Redesigning an antibody against a BPSL0067 family protein

The target is a BPSL0067 family protein from Betaproteobacteria: MWKKGARVKGNNSIRPGTAIATFDSRGKYYGHAAIYINQTAAGINVYDQWNGMPLHYRPIFFKGHGYVSNDGDQFYVIE

The starting antibody Fv, with its heavy chain (HC) and light chain (LC) each numbered sequentially: VH: EVKLVESGPELKKPGETVKISCKASGFTFTDYSINWVKQAPGKGLKWMGWIDTEDGEPTYADDFKGRFAFSLETSASTAYLQINNLKNEDTATYFCARNEDGETYLAYWGQGTTLTVSS VL: DIVMTQAPATLSVTPGDRVSLSCRASQSIGSVLYWYQQKSHESPRLLLKYAKYLASGIPSRFSGSGSGSDFTLTINSVEPEDVGMYYCQNWHDDVLTFGGGTKLEIK

Backbone model:
Amino acid sequence: MWKKGARVKGNNSIRPGTAIATFDSRGKYYGHAAIYINQTAAGINVYDQWNGMPLHYRPIFFKGHGYVSNDGDQFYVIE
Amino acid sequence: EVKLVESGPELKKPGETVKISCKASGFTFTDYSINWVKQAPGKGLKWMGWIDTEDGEPTYADDFKGRFAFSLETSASTAYLQINNLKNEDTATYFCARNEDGETYLAYWGQGTTLTVSS
Amino acid sequence: DIVMTQAPATLSVTPGDRVSLSCRASQSIGSVLYWYQQKSHESPRLLLKYAKYLASGIPSRFSGSGSGSDFTLTINSVEPEDVGMYYCQNWHDDVLTFGGGTKLEIK
């Protein structure tokens, strides 16, 4: 069972390849999971399966843009 | 239907100021950033930057740090591009554009605003 | 910053020709490469996303290939309405970069 770990945004200690995900208010996995690569001012760069696409590299932007799978503020390390 | 409607053509002289509007409809305005793209006559597309419509924070591409200002009127679902101290090289068509949800490609474009700056 | 180089600058063709347009990135960008069409006096229109996936409403005569740094847009059988400019675009490190464009024209 996945557990909610450290928040991704602003956390420079997360190693590339770390699994990250969104979680609900109870701390249960809800929404989307991705592989962390790095982050920039605009968002988190990941590998994930998104929008009907095979696994591919994309940014997940910060600040509430659309669904939780597209909101970099909502991602945490999976523990 | 997502729509971006820009203000009409502008004819200006060097040293003046112009403010171009981009009115959005068909989506929640504060959920998507608005990008600005310049196209000089006979030239390619050049990204100027974007503005976060939730908090109004602009980001400018390096060549557009200075005389260019992005702003919003959230109650009117409208983004603005202001160009101060106009120069002849500002003659161009200016597009506003919105990315697809969760993507970095520009899926929706305004019709463009033609700006002519001449003596 | 990424430099996107398109070739050729101009491509003169006959309707029915199979044509290819090149886009090269100055470093590997994986598949983060999009293609746009811009007809005269119009705004750009998205053609392809992630190098090879057609955008909604785009005819199947358009296709794309490539990954890393070398990408190709192919028009299987050019039609007169395909005349215009074609741009590739990348997003890298918070910068959106367009290529210089290829003009497609009919002989």

All structures and changes in binding here were predicted by computation, and none was confirmed by measurement.

The first mutant was HC Tyr32Phe + HC Ser33Ala + LC Asp94Glu. HC Tyr32 grazed the target's His65, HC Ser33 had no steady partner, and LC Asp94 hydrogen-bonded to target Thr40 and the backbone of Ala41 and Ala42. Given these swaps, the mutant was expected to fall short of the starting design, which remained the template. It could not be placed reliably on the target. Glutamate may have been too long for the aspartate's hydrogen bonds, though the swaps could not be separated.

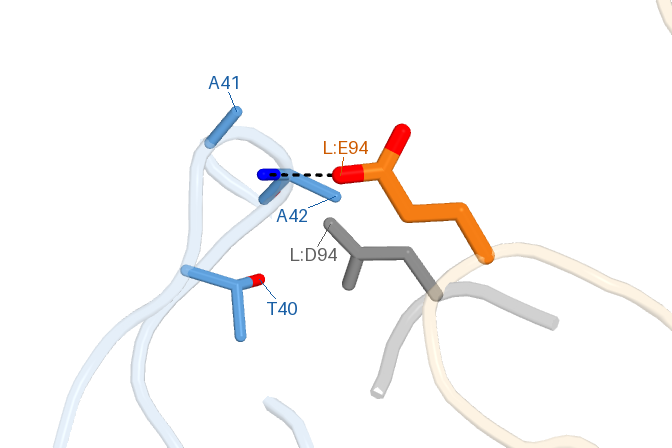
LC Asp94Glu beside target Thr40, Ala41 and Ala42, with the old side chain gray, the new one orange and target residues blue. Only one of the repeated predictions is pictured each time, with dashes for its possible hydrogen bonds; the description keeps to bonds found in a majority of the models.

Next came HC Asp101Ile + HC Glu103Leu + LC Tyr53Glu. HC Asp101 hydrogen-bonded to target Asn70, HC Glu103 did so to Trp50 and Asn51, and LC Tyr53 lay against target Met53 and Pro54. Its predicted binding was judged far worse than the template's, and no trustworthy pose emerged. The swaps plausibly mismatched both surfaces, offering hydrocarbon to polar partners and a charge to a greasy patch.

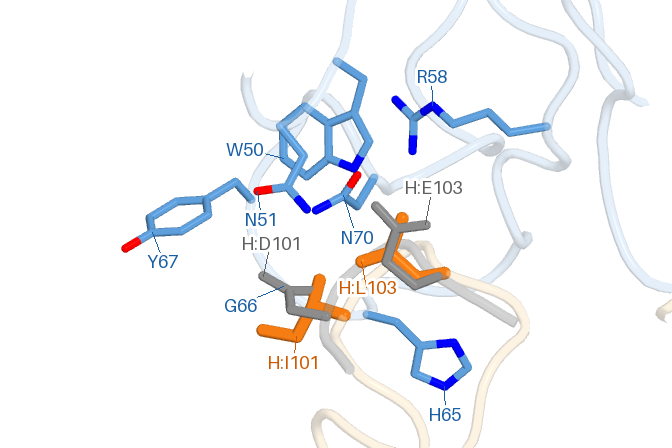
HC Asp101Ile + HC Glu103Leu overlaid on the template's pose, near target Trp50, Asn51 and Asn70.

HC Glu103Gln + LC Gly30Lys neutralized the glutamate bonded to target Trp50 and Asn51, and added a side chain where the glycine made no lasting contact. It seemed from the prediction that this left affinity higher, and the mutant became the template. HC Gln103 now rested against target Trp50 and LC Lys30 against Tyr57. Contacts with target Phe61, Gly64 and His65 appeared elsewhere, while hydrogen bonds to Arg58 and Asn70 went. Both an amide and a long lysine can lie well on an aromatic ring, so either swap may have helped.

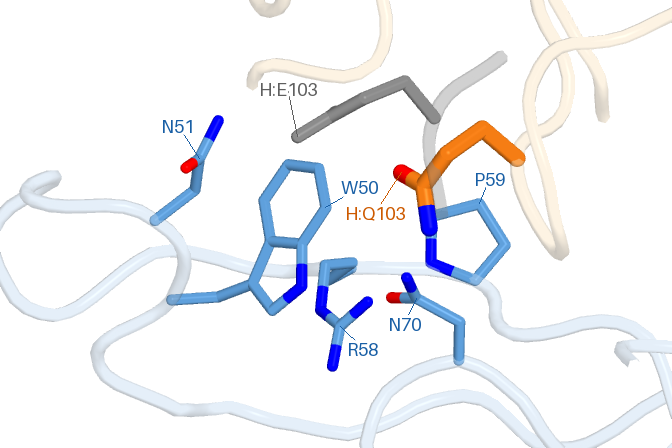
HC Glu103Gln with target Trp50, Asn51, Arg58, Pro59 and Asn70.

LC Asp93Tyr replaced a CDR-L3 residue that only brushed the target's Thr40. If tested, the modelling suggested, it should come out behind the template. The tyrosine did lean on Thr40 and hydrogen-bond to target Asn38, so the visible contacts did not explain the setback.

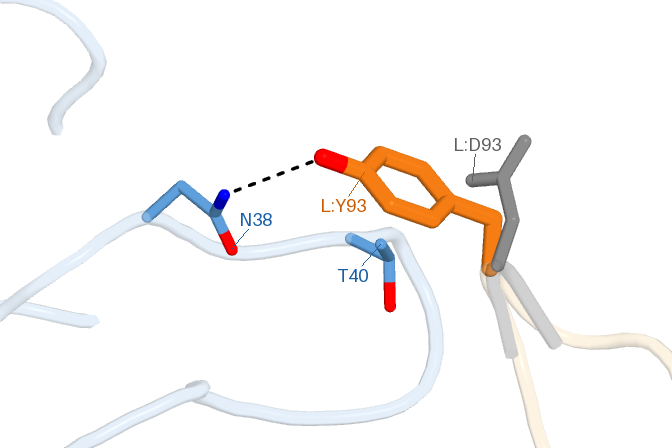
LC Asp93Tyr with target Asn38 and Thr40.

HC Asp52Arg reversed the charge of a CDR-H2 residue that formed a salt bridge with target Lys63. This mutant was predicted to associate with the target less readily than the template. The arginine settled against target Gly64 and His65, close to the positive Lys9, and the pose shifted. New backbone hydrogen bonds formed to target Gly64 and Gly66, but apparently could not make up for trading attraction for repulsion.

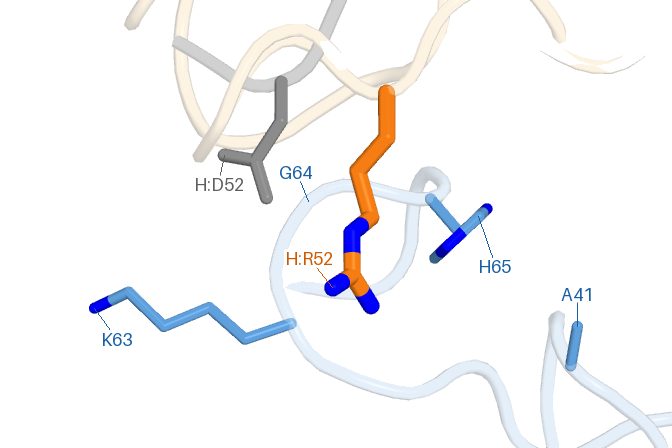
HC Asp52Arg with target Ala41, Lys63, Gly64 and His65.

HC Thr104Pro changed a CDR-H3 residue that sat against target Pro59 and Phe61. By the computation, it likely favored complex formation, and it was carried into the template. Proline kept both partners, while HC Gln103 gained contact with target Arg58 and a hydrogen bond to the Pro59 backbone, and LC Tyr50 reached Pro59 too. Proline restricts the backbone, so it may have held the loop in a useful shape while offering a nonpolar ring to a nonpolar patch.

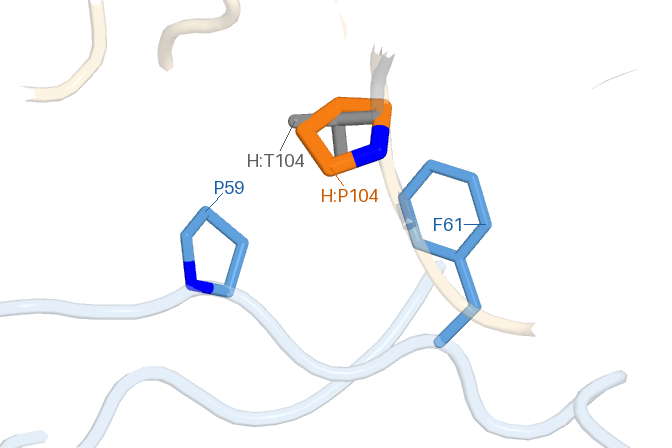
HC Thr104Pro with target Pro59 and Phe61.

HC Asp52Leu + HC Asp101Ser + LC Tyr53Val followed. HC Asp52 was paired with target Lys63, HC Asp101 now bonded to the backbone of target His65 and Gly66, and LC Tyr53 covered target Met53 and Pro54. Given these swaps, the mutant was expected to surpass the template, and it took over that role. HC Leu52 only skimmed Lys63, HC Ser101 bonded to the backbone of Gly64 and His65, and LC Val53 kept Met53. HC Glu54 exchanged its salt bridge with Lys63 for a hydrogen bond to His65. Shedding acids that are costly to strip of water may have helped, but no single swap could take the credit.

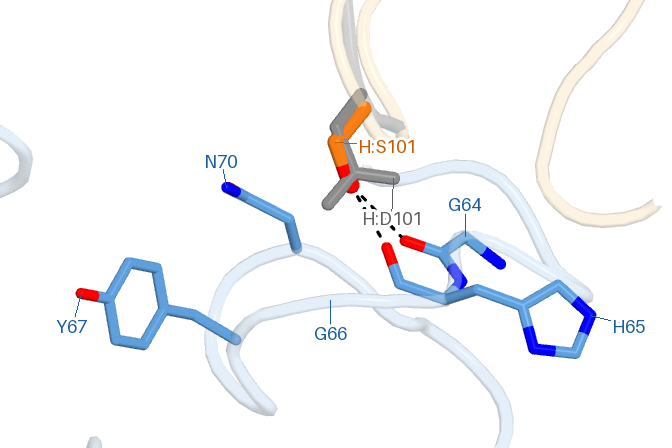
HC Asp101Ser with target Gly64, His65, Gly66, Tyr67 and Asn70.

HC Glu54Asp + HC Gln103Glu + LC Val53Tyr shortened the acid touching target Lys63 and His65, recharged the amide by target Trp50 and Pro59, and enlarged the residue on target Met53. Its computed binding was judged worse than the template's. HC Asp54 formed a salt bridge with Lys63, HC Glu103 formed one with target Arg58, and LC Tyr53 regained target Pro54. However, the hydrogen bonds those HC positions had made to His65 and Pro59 vanished, and LC Tyr50 lost target Trp50 and Pro59. The new salt bridges perhaps did not repay the poorer fit.

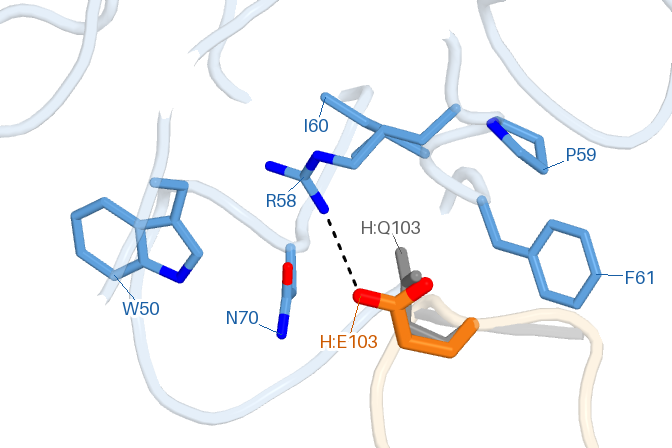
HC Gln103Glu with target Trp50, Arg58, Pro59 and Phe61.

HC Asp55Val altered the CDR-H2 residue salt-bridged to target Lys63. It seemed that this left predicted affinity far lower. Valine found no steady partner, and the hydrogen bonds from HC Glu54 to target His65 and from HC Ser101 to Gly64 also disappeared. Since the swap came alone, it made a good case that this aspartate anchored the region, probably by supplying the template's remaining salt bridge to that lysine.

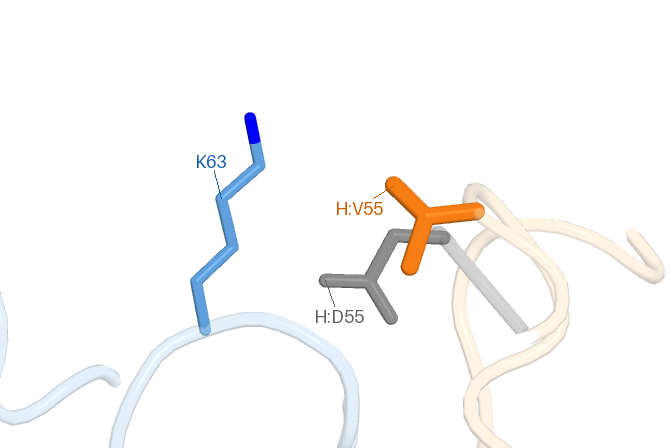
HC Asp55Val with target Lys63.

In HC Asp31Ser + HC Gln103Tyr, the aspartate had rested on target His65, and the glutamine had touched target Trp50 and bonded to the Pro59 backbone. If tested, this mutant would be expected to come out far behind the template. HC Ser31 made only glancing contact, while HC Tyr103 spread across target Trp50, Asn51, His56 and Arg58, adding hydrogen bonds. Meanwhile HC Ser101 and HC Gly102 lost their bonds to the target backbone at Gly64, His65 and Phe61. The large ring may have levered CDR-H3 out of place, although the serine could share the blame.

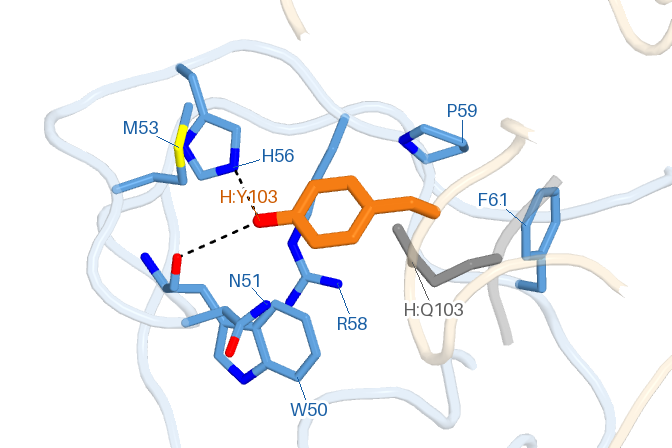
HC Gln103Tyr with target Trp50, Asn51, His56, Arg58 and Pro59.

HC Glu54Asp + LC Asp94Asn changed the glutamate beside target Lys63 and His65 and the aspartate bonded to target Thr40, Ala41 and Ala42. The mutant was predicted to associate far less readily than the template. HC Asp54 kept the hydrogen bond to His65 but left Lys63, and LC Asn94 retained only faint contact with its partners. A carboxylate accepts hydrogen bonds from backbone NH groups better than an amide does, which made the LC swap the likelier cause, though it was not isolated.

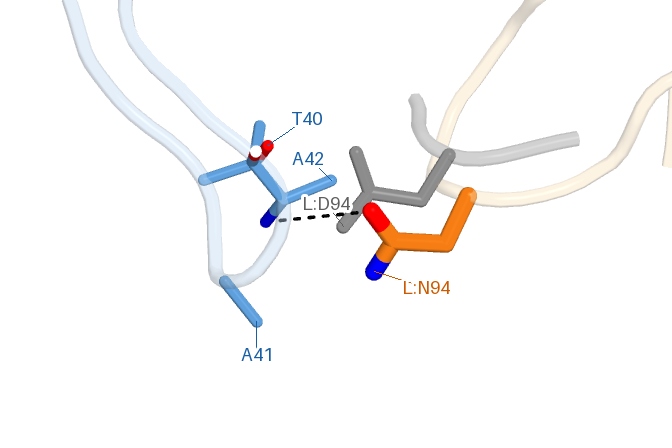
LC Asp94Asn with target Thr40, Ala41 and Ala42.

HC Ser101Gln lengthened the residue bonded to the backbone of target Gly64 and His65. In the model it likely left complex formation about unaffected, and the template kept serine. Glutamine lay along target His65 and Gly66 and hydrogen-bonded to Asn70 and the Tyr67 backbone. One set of polar contacts seemed to have replaced another of similar worth.

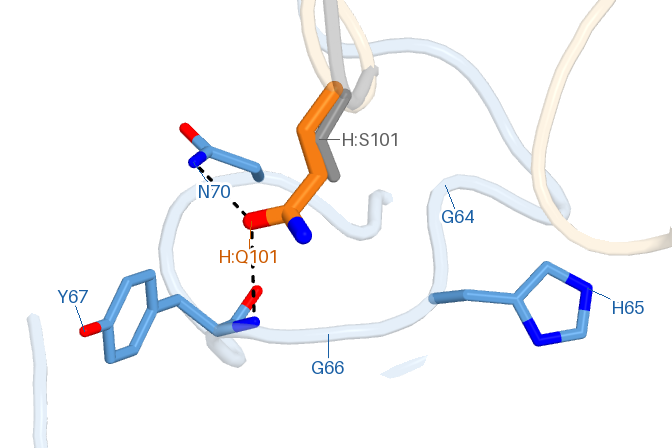
HC Ser101Gln with target Gly64, His65, Gly66, Tyr67 and Asn70.

HC Asp31Val + LC Tyr34Phe replaced the aspartate on target His65 and a tyrosine at the edge of target Pro59. Given this pair, the mutant was expected to fall short of the template. HC Val31 moved to target Gly66 and Tyr67, making a backbone hydrogen bond with Gly66. LC Phe34 had no stable contact, and LC Val32 lost Pro59. Loosening around Pro59 or the departure from His65 could each have been responsible.

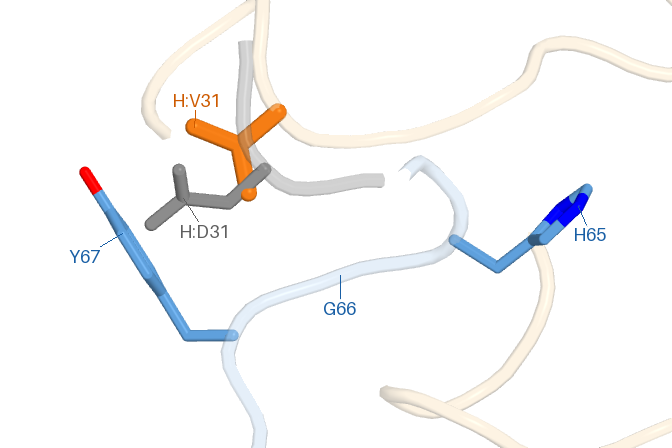
HC Asp31Val with target His65, Gly66 and Tyr67.

LC Ser31Thr added a methyl group to a CDR-L1 residue that lightly touched target His56 and Tyr57. Its predicted binding was judged about equivalent, and the template stayed as it was. Threonine made the same slight contacts, so the extra methyl apparently had little to gain or disturb.

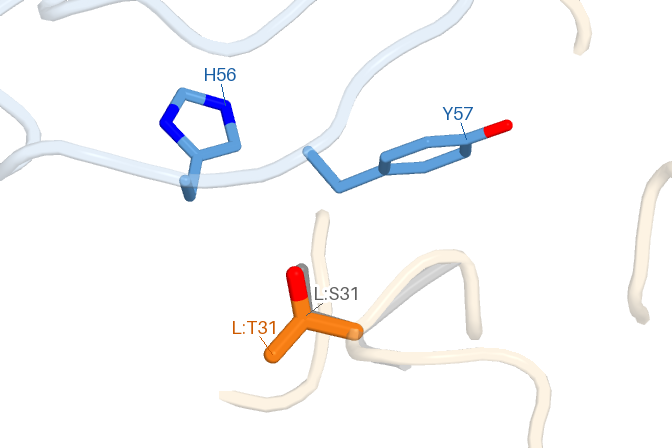
LC Ser31Thr with target His56 and Tyr57.

HC Leu52Ala trimmed the leucine that skimmed target Lys63. The calculation seemed to leave affinity lower. Alanine made no steady contact with the target, and HC Ser101 lost its bond to the backbone of target Gly64. Leucine's bulk may have supported the surrounding loops more than its slight direct contact suggested.

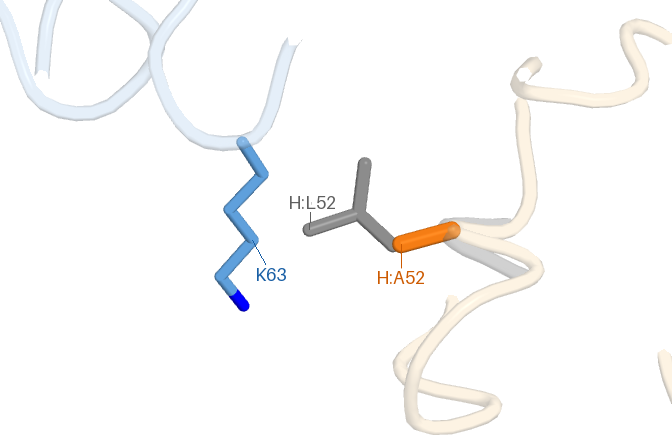
HC Leu52Ala with target Lys63.

LC Lys49Asp + LC Trp91Arg + LC Asp94Phe changed a framework lysine just reaching target Asn51, the tryptophan against target Pro59 and Phe61, and the aspartate bonded to target Thr40, Ala41 and Ala42. If tested, it should come out far behind the template, according to the prediction. No dependable pose was found. Putting a charge on the nonpolar patch and a ring at the hydrogen-bonding site could each have been damaging.

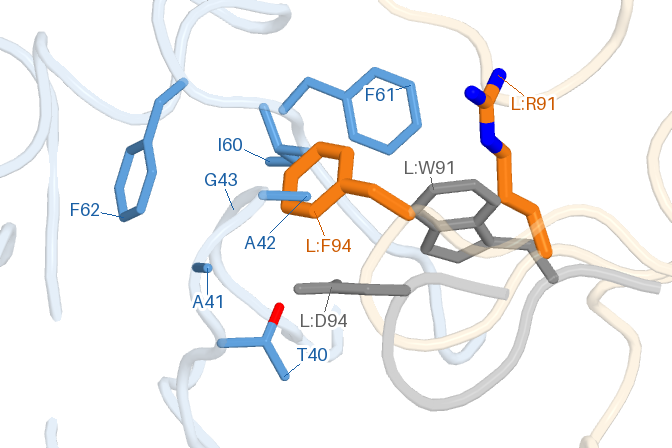
LC Trp91Arg + LC Asp94Phe overlaid on the template's pose, near target Thr40, Ala41, Ala42 and Phe61.

In HC Gly102Tyr + LC Tyr50Met + LC Asp93Gly, the glycine had a backbone hydrogen bond with target Phe61, the tyrosine spanned target Trp50, Met53, His56, Arg58 and Pro59, and the aspartate brushed target Thr40. This mutant was predicted to associate far less readily than the template. HC Tyr102 kept its backbone bond and touched much of the target between Phe61 and Asp71, but HC Glu54 and HC Ser101 lost their hydrogen bonds to that loop. LC Met50 held only Arg58, and LC Gly93 had no steady partner. Crowding in CDR-H3 and the loss of a broad aromatic contact probably outweighed the additions.

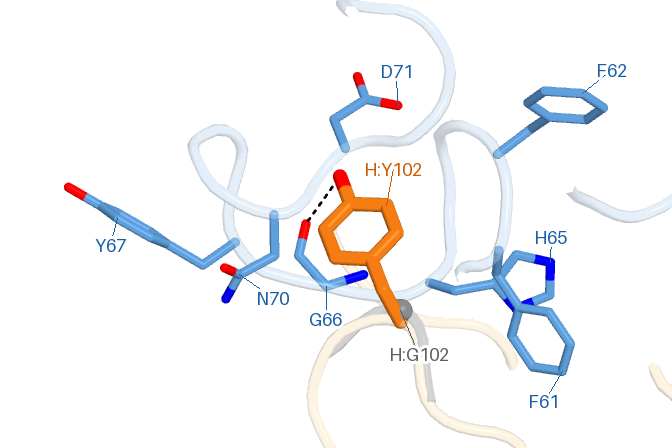
HC Gly102Tyr with target Phe61, Phe62, His65, Gly66, Tyr67, Asn70 and Asp71.

The best design overall was HC Asp52Leu + HC Asp101Ser + HC Glu103Gln + HC Thr104Pro + LC Gly30Lys + LC Tyr53Val. It had a confidently modelled interface and was predicted to bind far better than the starting antibody.

Its sequence was: VH: EVKLVESGPELKKPGETVKISCKASGFTFTDYSINWVKQAPGKGLKWMGWILTEDGEPTYADDFKGRFAFSLETSASTAYLQINNLKNEDTATYFCARNESGQPYLAYWGQGTTLTVSS VL: DIVMTQAPATLSVTPGDRVSLSCRASQSIKSVLYWYQQKSHESPRLLLKYAKVLASGIPSRFSGSGSGSDFTLTINSVEPEDVGMYYCQNWHDDVLTFGGGTKLEIK

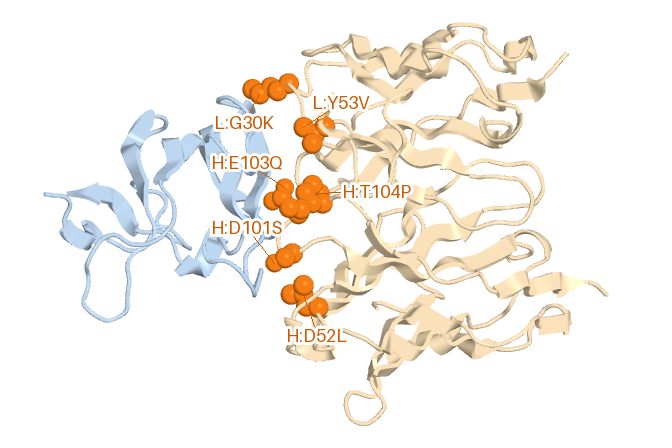
The whole final complex, with the target pale blue, the binder pale orange and the side chains that differ from the start as orange spheres.

The predictions favored a binder that covered the target's strand from His56 to Phe61 with rings and nonpolar surface. HC Pro104 and LC Trp91 met Pro59 and Phe61, HC Trp50 also met Phe61, LC Tyr50 spread over the neighboring patch, and LC Lys30 and LC Val32 lay against Tyr57. Of these, only the proline's benefit was shown by a lone swap.

On the flanking loops, the predictions favored well-placed acids: HC Asp55 for target Lys63 and, on less direct evidence, LC Asp94 for target Thr40, Ala41 and Ala42. In CDR-H3 they favored neutral polar side chains, serine or glutamine at HC 101 and glutamine at HC 103, with glycine between them. At HC 52, leucine did better than alanine.

They argued against a positive charge at HC 52, near the target's lysines, and against giving up either anchoring aspartate. Tyrosines at HC 102, HC 103 and LC 93 all added contacts, yet each belonged to a mutant predicted to bind worse, so extra bulk was best avoided there, especially where it came at the cost of hydrogen bonds to the target's backbone.